# A Three-Helix Minibinder Against ClpB, Mutation by Mutation

The target was the ATP-dependent Clp protease ATP-binding subunit ClpB from Butyrivibrio, possibly one domain of it. Every structure and every outcome described here was computed, and no laboratory measurement stands behind any of them.

Target sequence: MLRFLKKVTQRELEDINEQLRLNASNNYRDATLDNLKELETKYRELSEKGRLNKEQSEHYGKMIDDYKAEFKGFTHKEQKAGW

Starting binder sequence: SRRELDRILLGFVDEFDRLERFVRLGLISADGAVREGIRIVREKAREVYRRELGRDPTEAEVEALQRIVAANLREEFEEIEANQ

Co-folded model of the target and the binder:
């Protein structure tokens, strides 16, 4: 796959990731979870269409897994006050 | 918009990957592959826009797409050809 197309797929995922980090840094928990869902949906779409190389697939797959672990307590049902 | 342009560019990945393979195999020159890439964009732009964005492209959008594709394909295909 050509370098400029790899940059395009990376930009699509990084745009979502940037919004996710911004919302997370502002403690906008529901918006952060929406961004994570969007990120995973786009990742899966691009992966199924063969638009990610092996390095990109491993990088963003790990990023999504790490976010899922980090944001496990971000349900709108409960917020952990006191920190 | 850049997000729209990105979606459109990704709609041509299979065609552009095929052109890359032909250049790597020496079956087509870099210049010939760039011209073929532009022809493909002209031929399929309406189809790709309708599929990805649900609308037709403007003439300005098709022209901009051709310029972006030509510049990027030429840079990469000339590099491949020079290494042969």
């Amino acid at each position: 796959m050509l370098r400029f197309l790899k940059k395009v797929t990376q930009r699509e995922l990084e745009d979502i990731n940037e919004q996710l980090r911004l919302n997370a840094s502002n403690n906008y928990r529901d918006a952060t979870l929406d961004n994570l869902k969007e990120l995973e949906t786009k990742y899966r779409e691009l992966s199924e269409k063969g638009r990610l190389n092996k390095e990109q697939s491993e990088h963003y797959g790990k990023m999504i897994d790490d976010y899922k672990a980090e944001f496990k307590g971000f349900t709108h049902k409960e917020q952990k006050a006191g920190w | 918009s850049r997000r729209e342009l990105d979606r459109i560019l990704l709609g041509f990945v299979d065609e552009f990957d095929r052109l890359e393979r032909f250049v790597r195999l020496g079956l087509i020159s870099a210049d010939g592959a760039v011209r073929e890439g532009i022809r493909i964009v002209r031929e399929k732009a309406r189809e790709v826009y309708r599929r990805e964005l649900g609308r037709d492209p403007t003439e300005a959008e098709v022209e901009a797409l051709q310029r972006i594709v030509a510049a990027n394909l030429r840079e990469e295909f000339e590099e491949i050809e020079a290494n042969q």

## p.Glu76Asn

The first variant carried p.Glu76Asn, on helix 3 of the binder. Its predicted affinity decreased sharply, and the starting design remained the running best.

In that design, binder Glu76 lay against target Leu2 and Arg3, and its side chain hydrogen-bonded to the target backbone at Arg3 and Phe4. With asparagine there, the model no longer settled on a trustworthy binding arrangement, so there were no new contacts to read. Asparagine is shorter than glutamate and carries no charge. Either difference could have cost the binder its hold on this stretch, and this variant alone could not separate them.

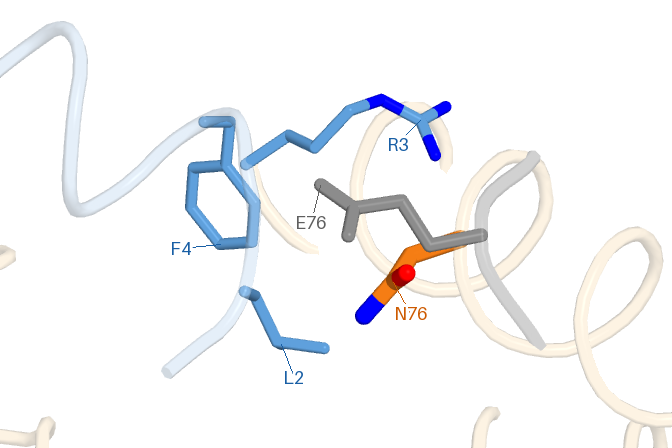
Close-up of p.Glu76Asn laid onto the earlier design's pose, with the old side chain in gray, the new one in orange, and target residues Leu2, Arg3 and Phe4 in blue. In every panel, a dashed line is a polar contact in that particular model; only those that persist from model to model count as bonds in the text.

## p.Glu20Gln

Next came p.Glu20Gln, on helix 1 of the binder. The variant ranked far lower than the running best and was not carried forward.

Before the mutation, binder Glu20 rested against target Leu2, close to the start of the target chain. Afterwards the model offered no dependable pose. Glutamine is nearly the same size as glutamate but neutral, so the likeliest reading is that the negative charge mattered at this position.

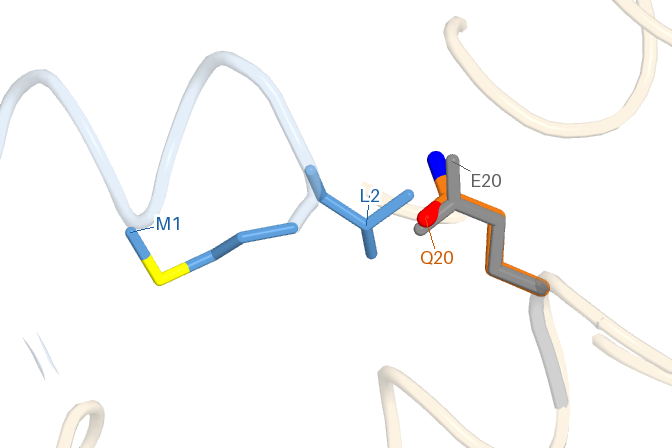
Close-up of p.Glu20Gln laid onto the earlier design's pose, with target residues Met1 and Leu2.

## p.Ile8Val

The third variant brought p.Ile8Val, also on helix 1. The modelled interface improved, and this variant became the new running best.

Here the contacts said little. Binder residue 8 had no steady contact with the target as isoleucine, and it had none as valine. The one recorded change was elsewhere: binder Val13 no longer touched target Arg51. Losing a contact does not explain a gain, so the reason stayed open. Valine is slightly smaller than isoleucine and just as nonpolar, which makes this a gentle mutation, and any benefit was presumably indirect.

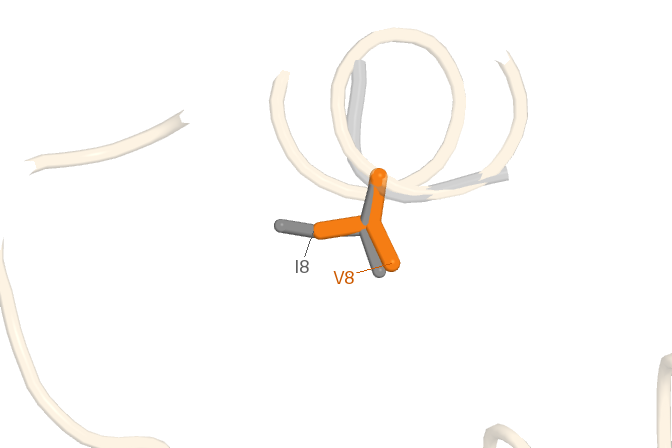
Close-up of p.Ile8Val, with the old binder laid onto the new pose and no target residue close enough to be drawn.

## p.Val13Gln

On that new background, p.Val13Gln changed a helix 1 residue that faced the target. The model judged this variant much less likely to bind, and the running best stayed in place.

Binder Val13 had been packed against target Leu5 and Thr9. Once glutamine replaced it, the predicted complex lost its definition. Valine is compact and nonpolar, while glutamine is longer and polar. A polar side chain was probably a poor partner for the greasy surface of target Leu5.

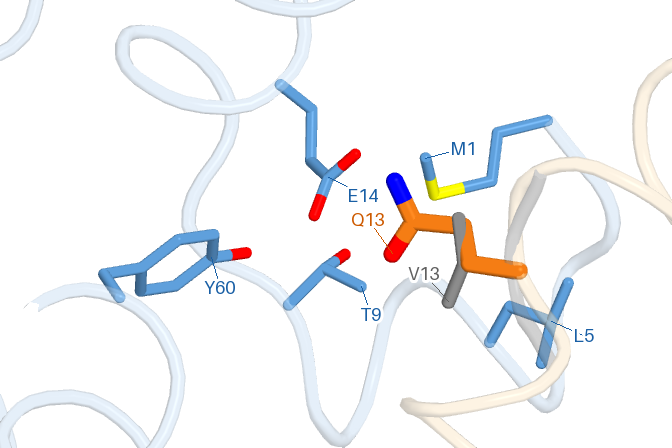
Close-up of p.Val13Gln laid onto the earlier design's pose, with target residues Met1, Leu5, Thr9, Glu14 and Tyr60.

## p.Asp14Asn

One residue along helix 1, p.Asp14Asn was predicted to be strongly damaging. The variant was set aside.

In the running best, binder Asp14 had mixed surroundings. It formed a salt bridge with target Arg21 and packed against that same residue, and it hydrogen-bonded to target Asn17. It also sat close to target Glu14, which carries the same negative charge. Asparagine is almost the same size as aspartate but uncharged, so it would have eased that repulsion while giving up the salt bridge. The model found no convincing pose for the variant, which suggests that the attraction to Arg21 was worth more than the relief from Glu14.

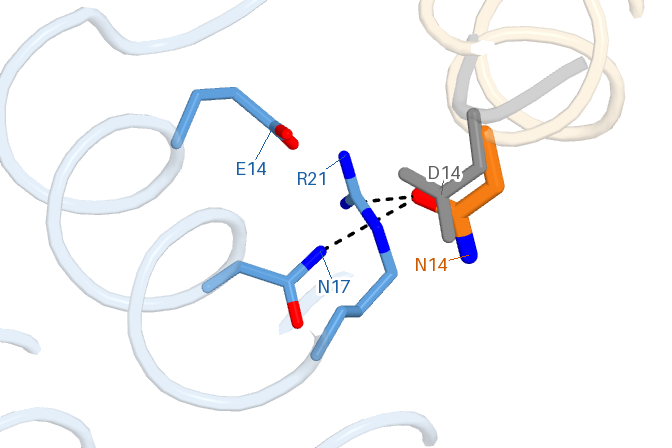
Close-up of p.Asp14Asn, with target residues Glu14, Asn17 and Arg21.

## p.Leu10Met

The next variant swapped one nonpolar side chain for another: p.Leu10Met, again on helix 1. It ranked far below the running best and went no further.

Binder Leu10 had been nestled among target Val8, Thr9 and His59. With methionine, the model could not place the binder with any confidence. Both side chains are nonpolar and of similar bulk, but methionine is unbranched and more flexible. The position therefore seemed to depend on shape as well as on greasiness.

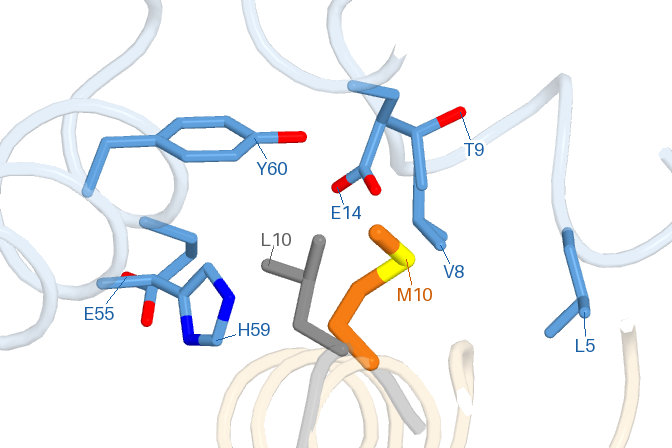
Close-up of p.Leu10Met laid onto the earlier design's pose, with target residues Leu5, Val8, Thr9, Glu14, Glu55, His59 and Tyr60.

## p.Arg3Gln

Near the beginning of helix 1 came p.Arg3Gln. Predicted affinity again decreased sharply, and the running best was unchanged.

This time the model did return a pose to compare. Binder Arg3 had formed a salt bridge with target Glu55. Its replacement, Gln3, instead hydrogen-bonded to target Glu58 and packed against it. The whole binder shifted as well: Leu10 gained contact with target Leu5 but lost Val8, Val13 picked up target Met1, and Phe16 let go of target Leu5. New contacts did not rescue the variant. A plausible reason is that neutral glutamine could not replace the charge attraction between arginine and an acidic target residue.

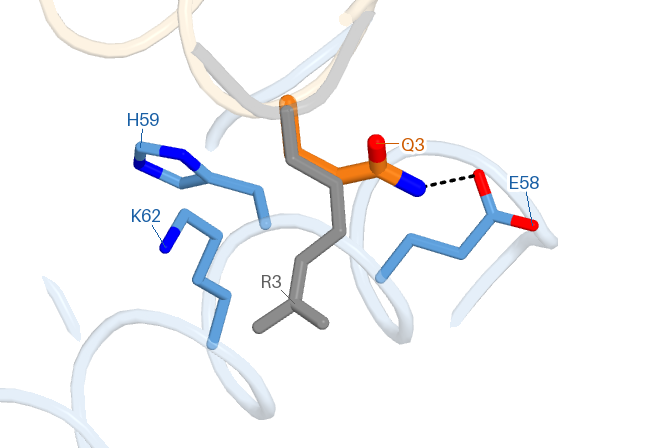
Close-up of p.Arg3Gln, with the old binder laid onto the new pose and target residues Glu58, His59 and Lys62.

## p.Leu10Asp

Position 10 came up again, this time as p.Leu10Asp. The modelled interface deteriorated badly, and the mutation was dropped.

The starting point was the same as before, with binder Leu10 against target Val8, Thr9 and His59. Aspartate is smaller than leucine and negatively charged, and the model gave no reliable pose for it. A charge placed where a nonpolar side chain had been packed against target Val8 was probably costly.

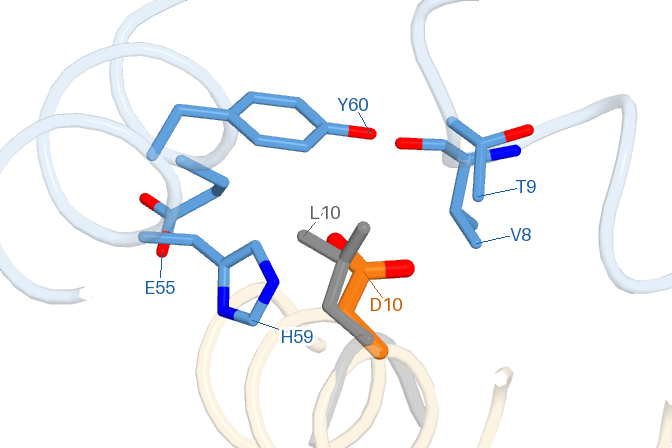
Close-up of p.Leu10Asp laid onto the earlier design's pose, with target residues Val8, Thr9, Glu55, His59 and Tyr60.

## p.Glu20Asp

Position 20 returned too, with p.Glu20Asp. This mutation kept the negative charge but shortened the side chain. It was predicted to be severely damaging, and the running best held.

By this stage, binder Glu20 packed against target Met1 and Leu2, and its side chain hydrogen-bonded to the target backbone at both residues. With aspartate, no well-defined complex emerged. Taken together with p.Glu20Gln, the result suggests that charge alone was not enough here, and that the reach of glutamate mattered as well.

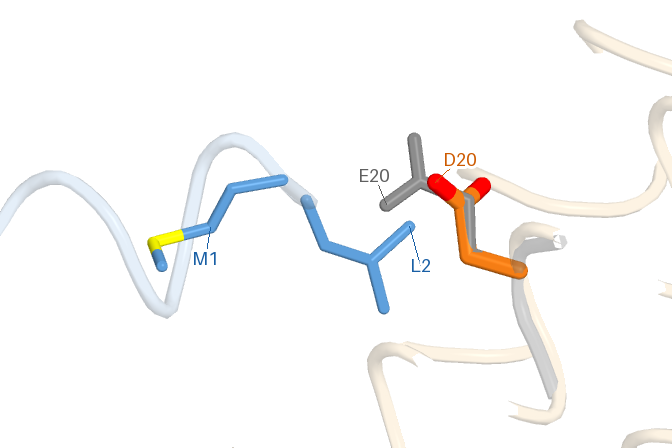
Close-up of p.Glu20Asp laid onto the earlier design's pose, with target residues Met1 and Leu2.

## p.Arg21Ala

Beside it on helix 1, p.Arg21Ala removed a long, positively charged side chain. The variant ranked far lower and was not kept.

The contacts did not explain this one. Binder Arg21 had no steady contact with the target in the running best, yet the model lost its confident pose once alanine was there. The residue may have supported the binder in some indirect way, but nothing in the modelled interface showed how.

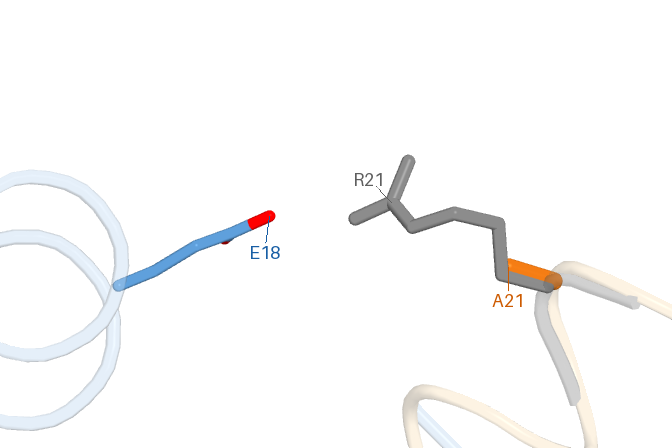
Close-up of p.Arg21Ala laid onto the earlier design's pose, with target residue Glu18.

## p.Leu10His

Then position 10 received a ring, through p.Leu10His. The model considered this variant far less likely to bind, so the running best carried on as it was.

Binder Leu10 again gave up its packing against target Val8, Thr9 and His59, and no trustworthy arrangement took its place. Histidine is aromatic but also polar, and that polarity probably suited this nonpolar contact poorly.

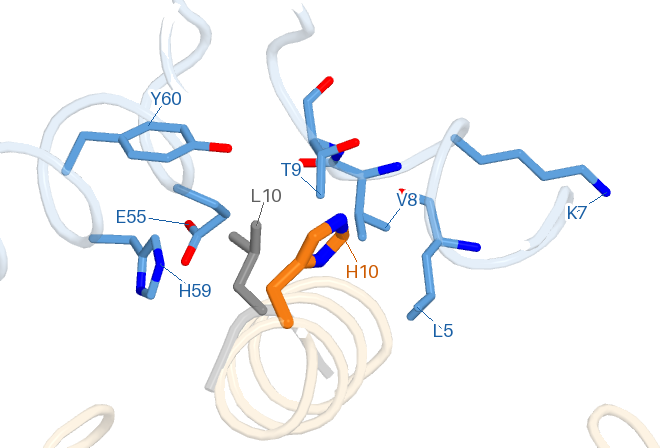
Close-up of p.Leu10His laid onto the earlier design's pose, with target residues Leu5, Lys7, Val8, Thr9, Glu55, His59 and Tyr60.

## p.Asp17Glu

Still on helix 1, p.Asp17Glu lengthened an acidic side chain without changing its charge. Predicted affinity increased by a large margin, and this variant became the new running best.

Binder Asp17 had done little that was useful. Its only recorded neighbor was target Glu14, another negative charge. As glutamate, residue 17 packed against target Met1 and Leu5, and its side chain hydrogen-bonded to the target backbone at Leu2. The extra length probably let the side chain reach partners that aspartate had not.

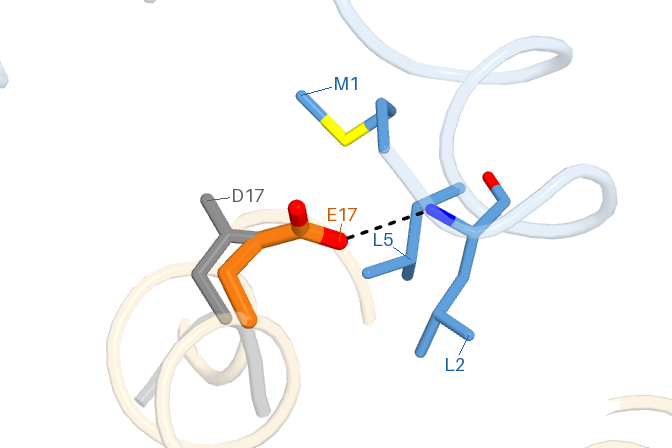
Close-up of p.Asp17Glu, with target residues Met1, Leu2 and Leu5.

## p.Val13Leu

With Glu17 in place, position 13 was revisited as p.Val13Leu. The variant ranked far lower, and the mutation was discarded.

Binder Val13 was still packed against target Leu5 and Thr9. Leucine is just as nonpolar but larger, and the model could not settle on a pose with it. Where p.Val13Gln had brought in polarity, this mutation kept the greasy character and added bulk, so there was probably little room to spare at this position.

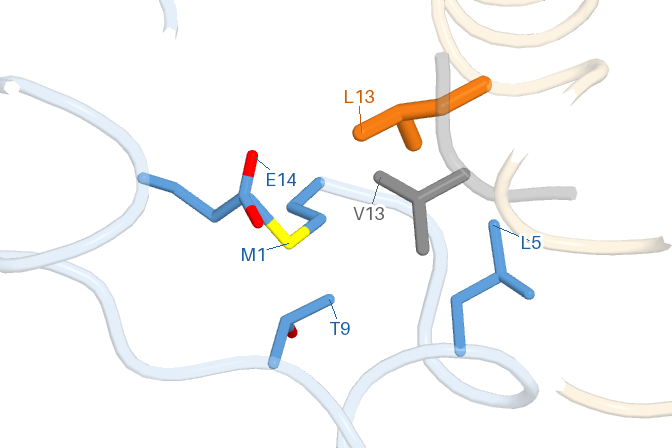
Close-up of p.Val13Leu, with target residues Met1, Leu5, Thr9 and Glu14.

## p.Leu73Arg

Over on helix 3, p.Leu73Arg placed a positive charge where a nonpolar side chain had been. It was predicted to be highly damaging, and the running best did not change.

Binder Leu73 had packed against target Phe4, a large aromatic residue. No dependable pose survived the mutation. Arginine is long and charged, and it was probably a poor substitute for leucine's nonpolar contact with Phe4.

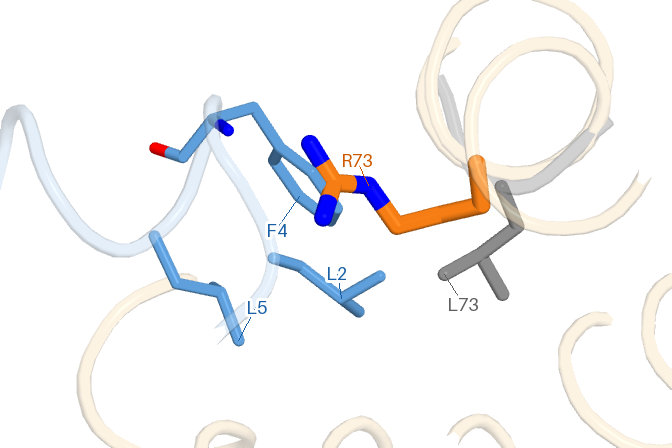
Close-up of p.Leu73Arg laid onto the earlier design's pose, with target residues Leu2, Phe4 and Leu5.

## p.Ala45Ser

The first helix 2 mutation was p.Ala45Ser, a small change that added a hydroxyl group. It was predicted to be advantageous, and the variant was carried forward as the running best.

Neither alanine nor serine at position 45 had a steady contact with the target, so the interface offered no explanation. As with p.Ile8Val, the gain appeared at a residue that did not touch the target, and its cause remained unknown.

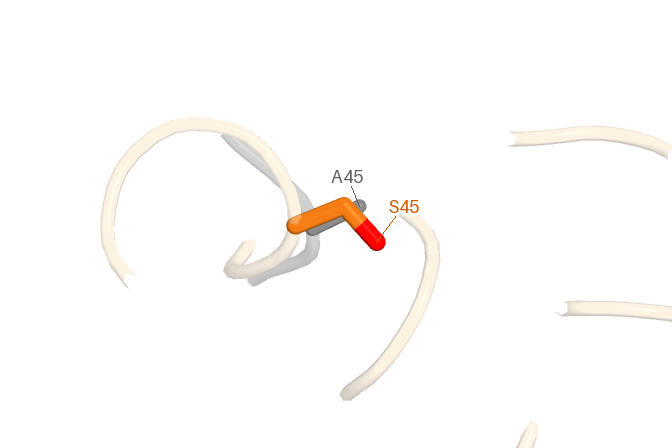
Close-up of p.Ala45Ser, with no target residue close enough to be drawn.

## p.Glu52His

Further along helix 2, p.Glu52His replaced an acidic side chain with an aromatic one. Predicted affinity dropped steeply, and the mutation was rejected.

Binder Glu52 had hydrogen-bonded to target His59 and packed against it. His52 made only fleeting contact with that residue. Two histidines facing each other probably offered less than a negatively charged glutamate paired with a histidine.

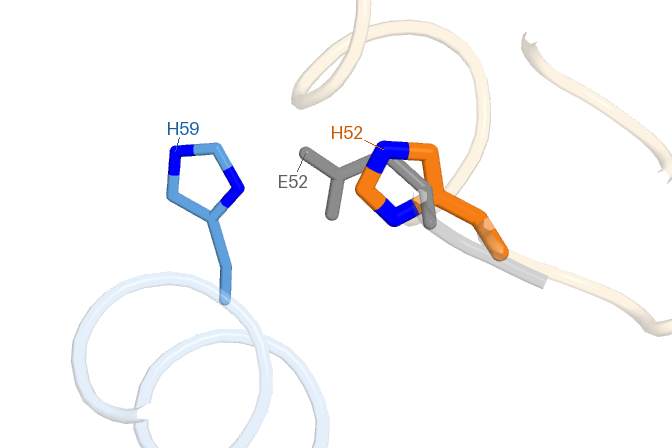
Close-up of p.Glu52His, with target residue His59.

## p.Arg51Gln

Its neighbor was changed next, through p.Arg51Gln. This mutation was predicted to be tolerated: the variant ranked about level with the running best, which was kept.

Binder Arg51 had packed against target Lys62, and Gln51 hardly met it at all. Losing that contact made almost no difference to the prediction. Arginine and lysine are both positively charged, so the pairing was probably worth little in the first place.

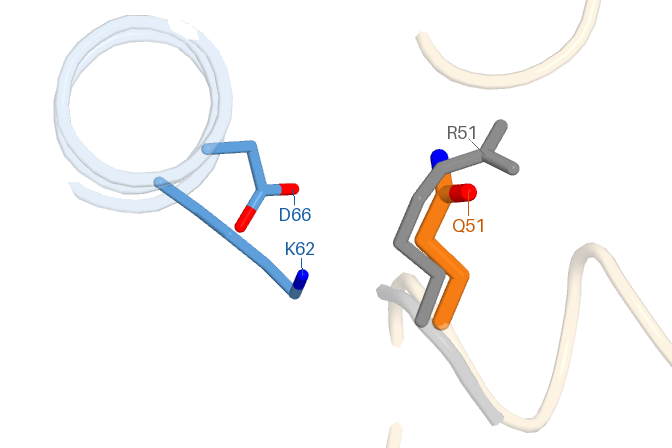
Close-up of p.Arg51Gln, with target residues Lys62 and Asp66.

## p.Leu10His, on the Newer Background

Finally, p.Leu10His was tried again, now in a binder that already carried Val8, Glu17 and Ser45. The modelled interface collapsed once more, and the running best stood.

Binder Leu10 had become more deeply involved by then, packing against target Val8, Thr9, Glu55, His59 and Tyr60. Histidine again left the model without a credible pose. The improved background did not make the position more forgiving, which fits the earlier inference that a polar ring was unsuitable there.

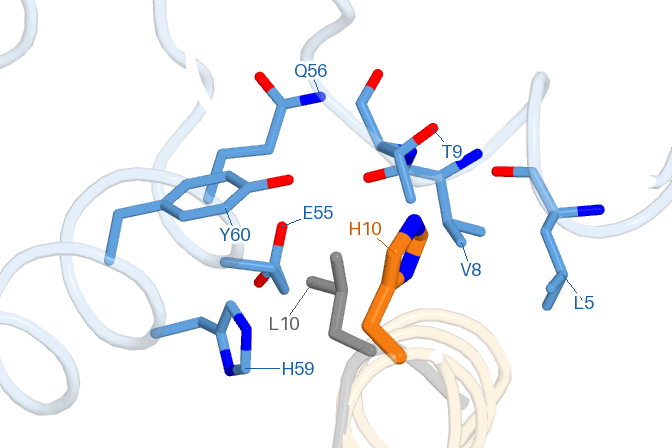
Close-up of p.Leu10His laid onto the earlier design's pose, with target residues Leu5, Val8, Thr9, Glu55, Gln56, His59 and Tyr60.

## The Overall Best

The overall best was the variant that combined p.Ile8Val, p.Asp17Glu and p.Ala45Ser. It ranked far higher than the starting design, and its modelled interface was confident. Each mutation had been tested singly on the running best of its time. The largest step came with p.Asp17Glu, the only one of the three with new target contacts to help explain it.

Final binder sequence: SRRELDRVLLGFVDEFERLERFVRLGLISADGAVREGIRIVREKSREVYRRELGRDPTEAEVEALQRIVAANLREEFEEIEANQ

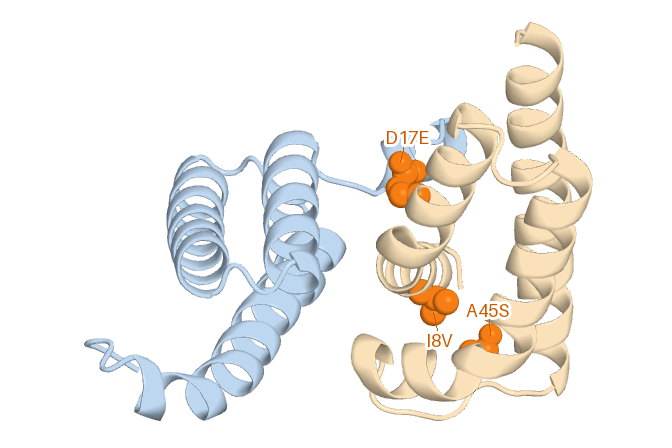
The whole final complex, with the target in pale blue, the binder in pale orange, and the side chains that differ from the start shown as orange spheres.

## What This Target Wanted From a Binder

The predictions favored a binder whose helix 1 carried most of the interface, with helices 2 and 3 adding support at its edges.

At the center were binder Leu10 and Val13, facing target residues such as Leu5, Val8, Thr9 and His59. Both positions favored nonpolar side chains of a particular size and shape. At position 10, methionine, aspartate and histidine all fared far worse than leucine. At position 13, polar glutamine and bulkier leucine both failed to match valine. On helix 3, Leu73 met target Phe4, and the one replacement tried there, a charged arginine, was strongly disfavored.

Around the start of the target chain, the predictions favored glutamate. Glu17 and Glu20 both packed against target Met1 and hydrogen-bonded to the backbone at Leu2, while Glu76 did similar work at Arg3 and Phe4. Shortening Glu20 or removing its charge was costly, and lengthening Asp17 to glutamate helped greatly. At position 76 only asparagine was tried, so length and charge could not be told apart.

Charge also appeared to matter where the target offered an opposite partner. Asp14 answered target Arg21, and neutralizing it was damaging. Arg3 lay beside acidic target Glu55, and glutamine was a poor replacement. Glu52 suited target His59 better than histidine did. Arg51, next to target Lys62, was the exception: glutamine there was about as good.

Some lessons carried more doubt. Val8 and Ser45 were favored and Ala21 was strongly disfavored, though none of the original residues had steady contact with the target. Other contacts, such as Arg7 with target Glu58 and Phe16 with target Phe4 and Leu5, were never tested by mutation.

For anyone designing against this surface, the predictions favored keeping compact nonpolar residues at the center, long acidic side chains near the start of the target chain, and charges matched to opposite charges. They disfavored polar or charged replacements in the nonpolar center, and even conservative changes of shape there.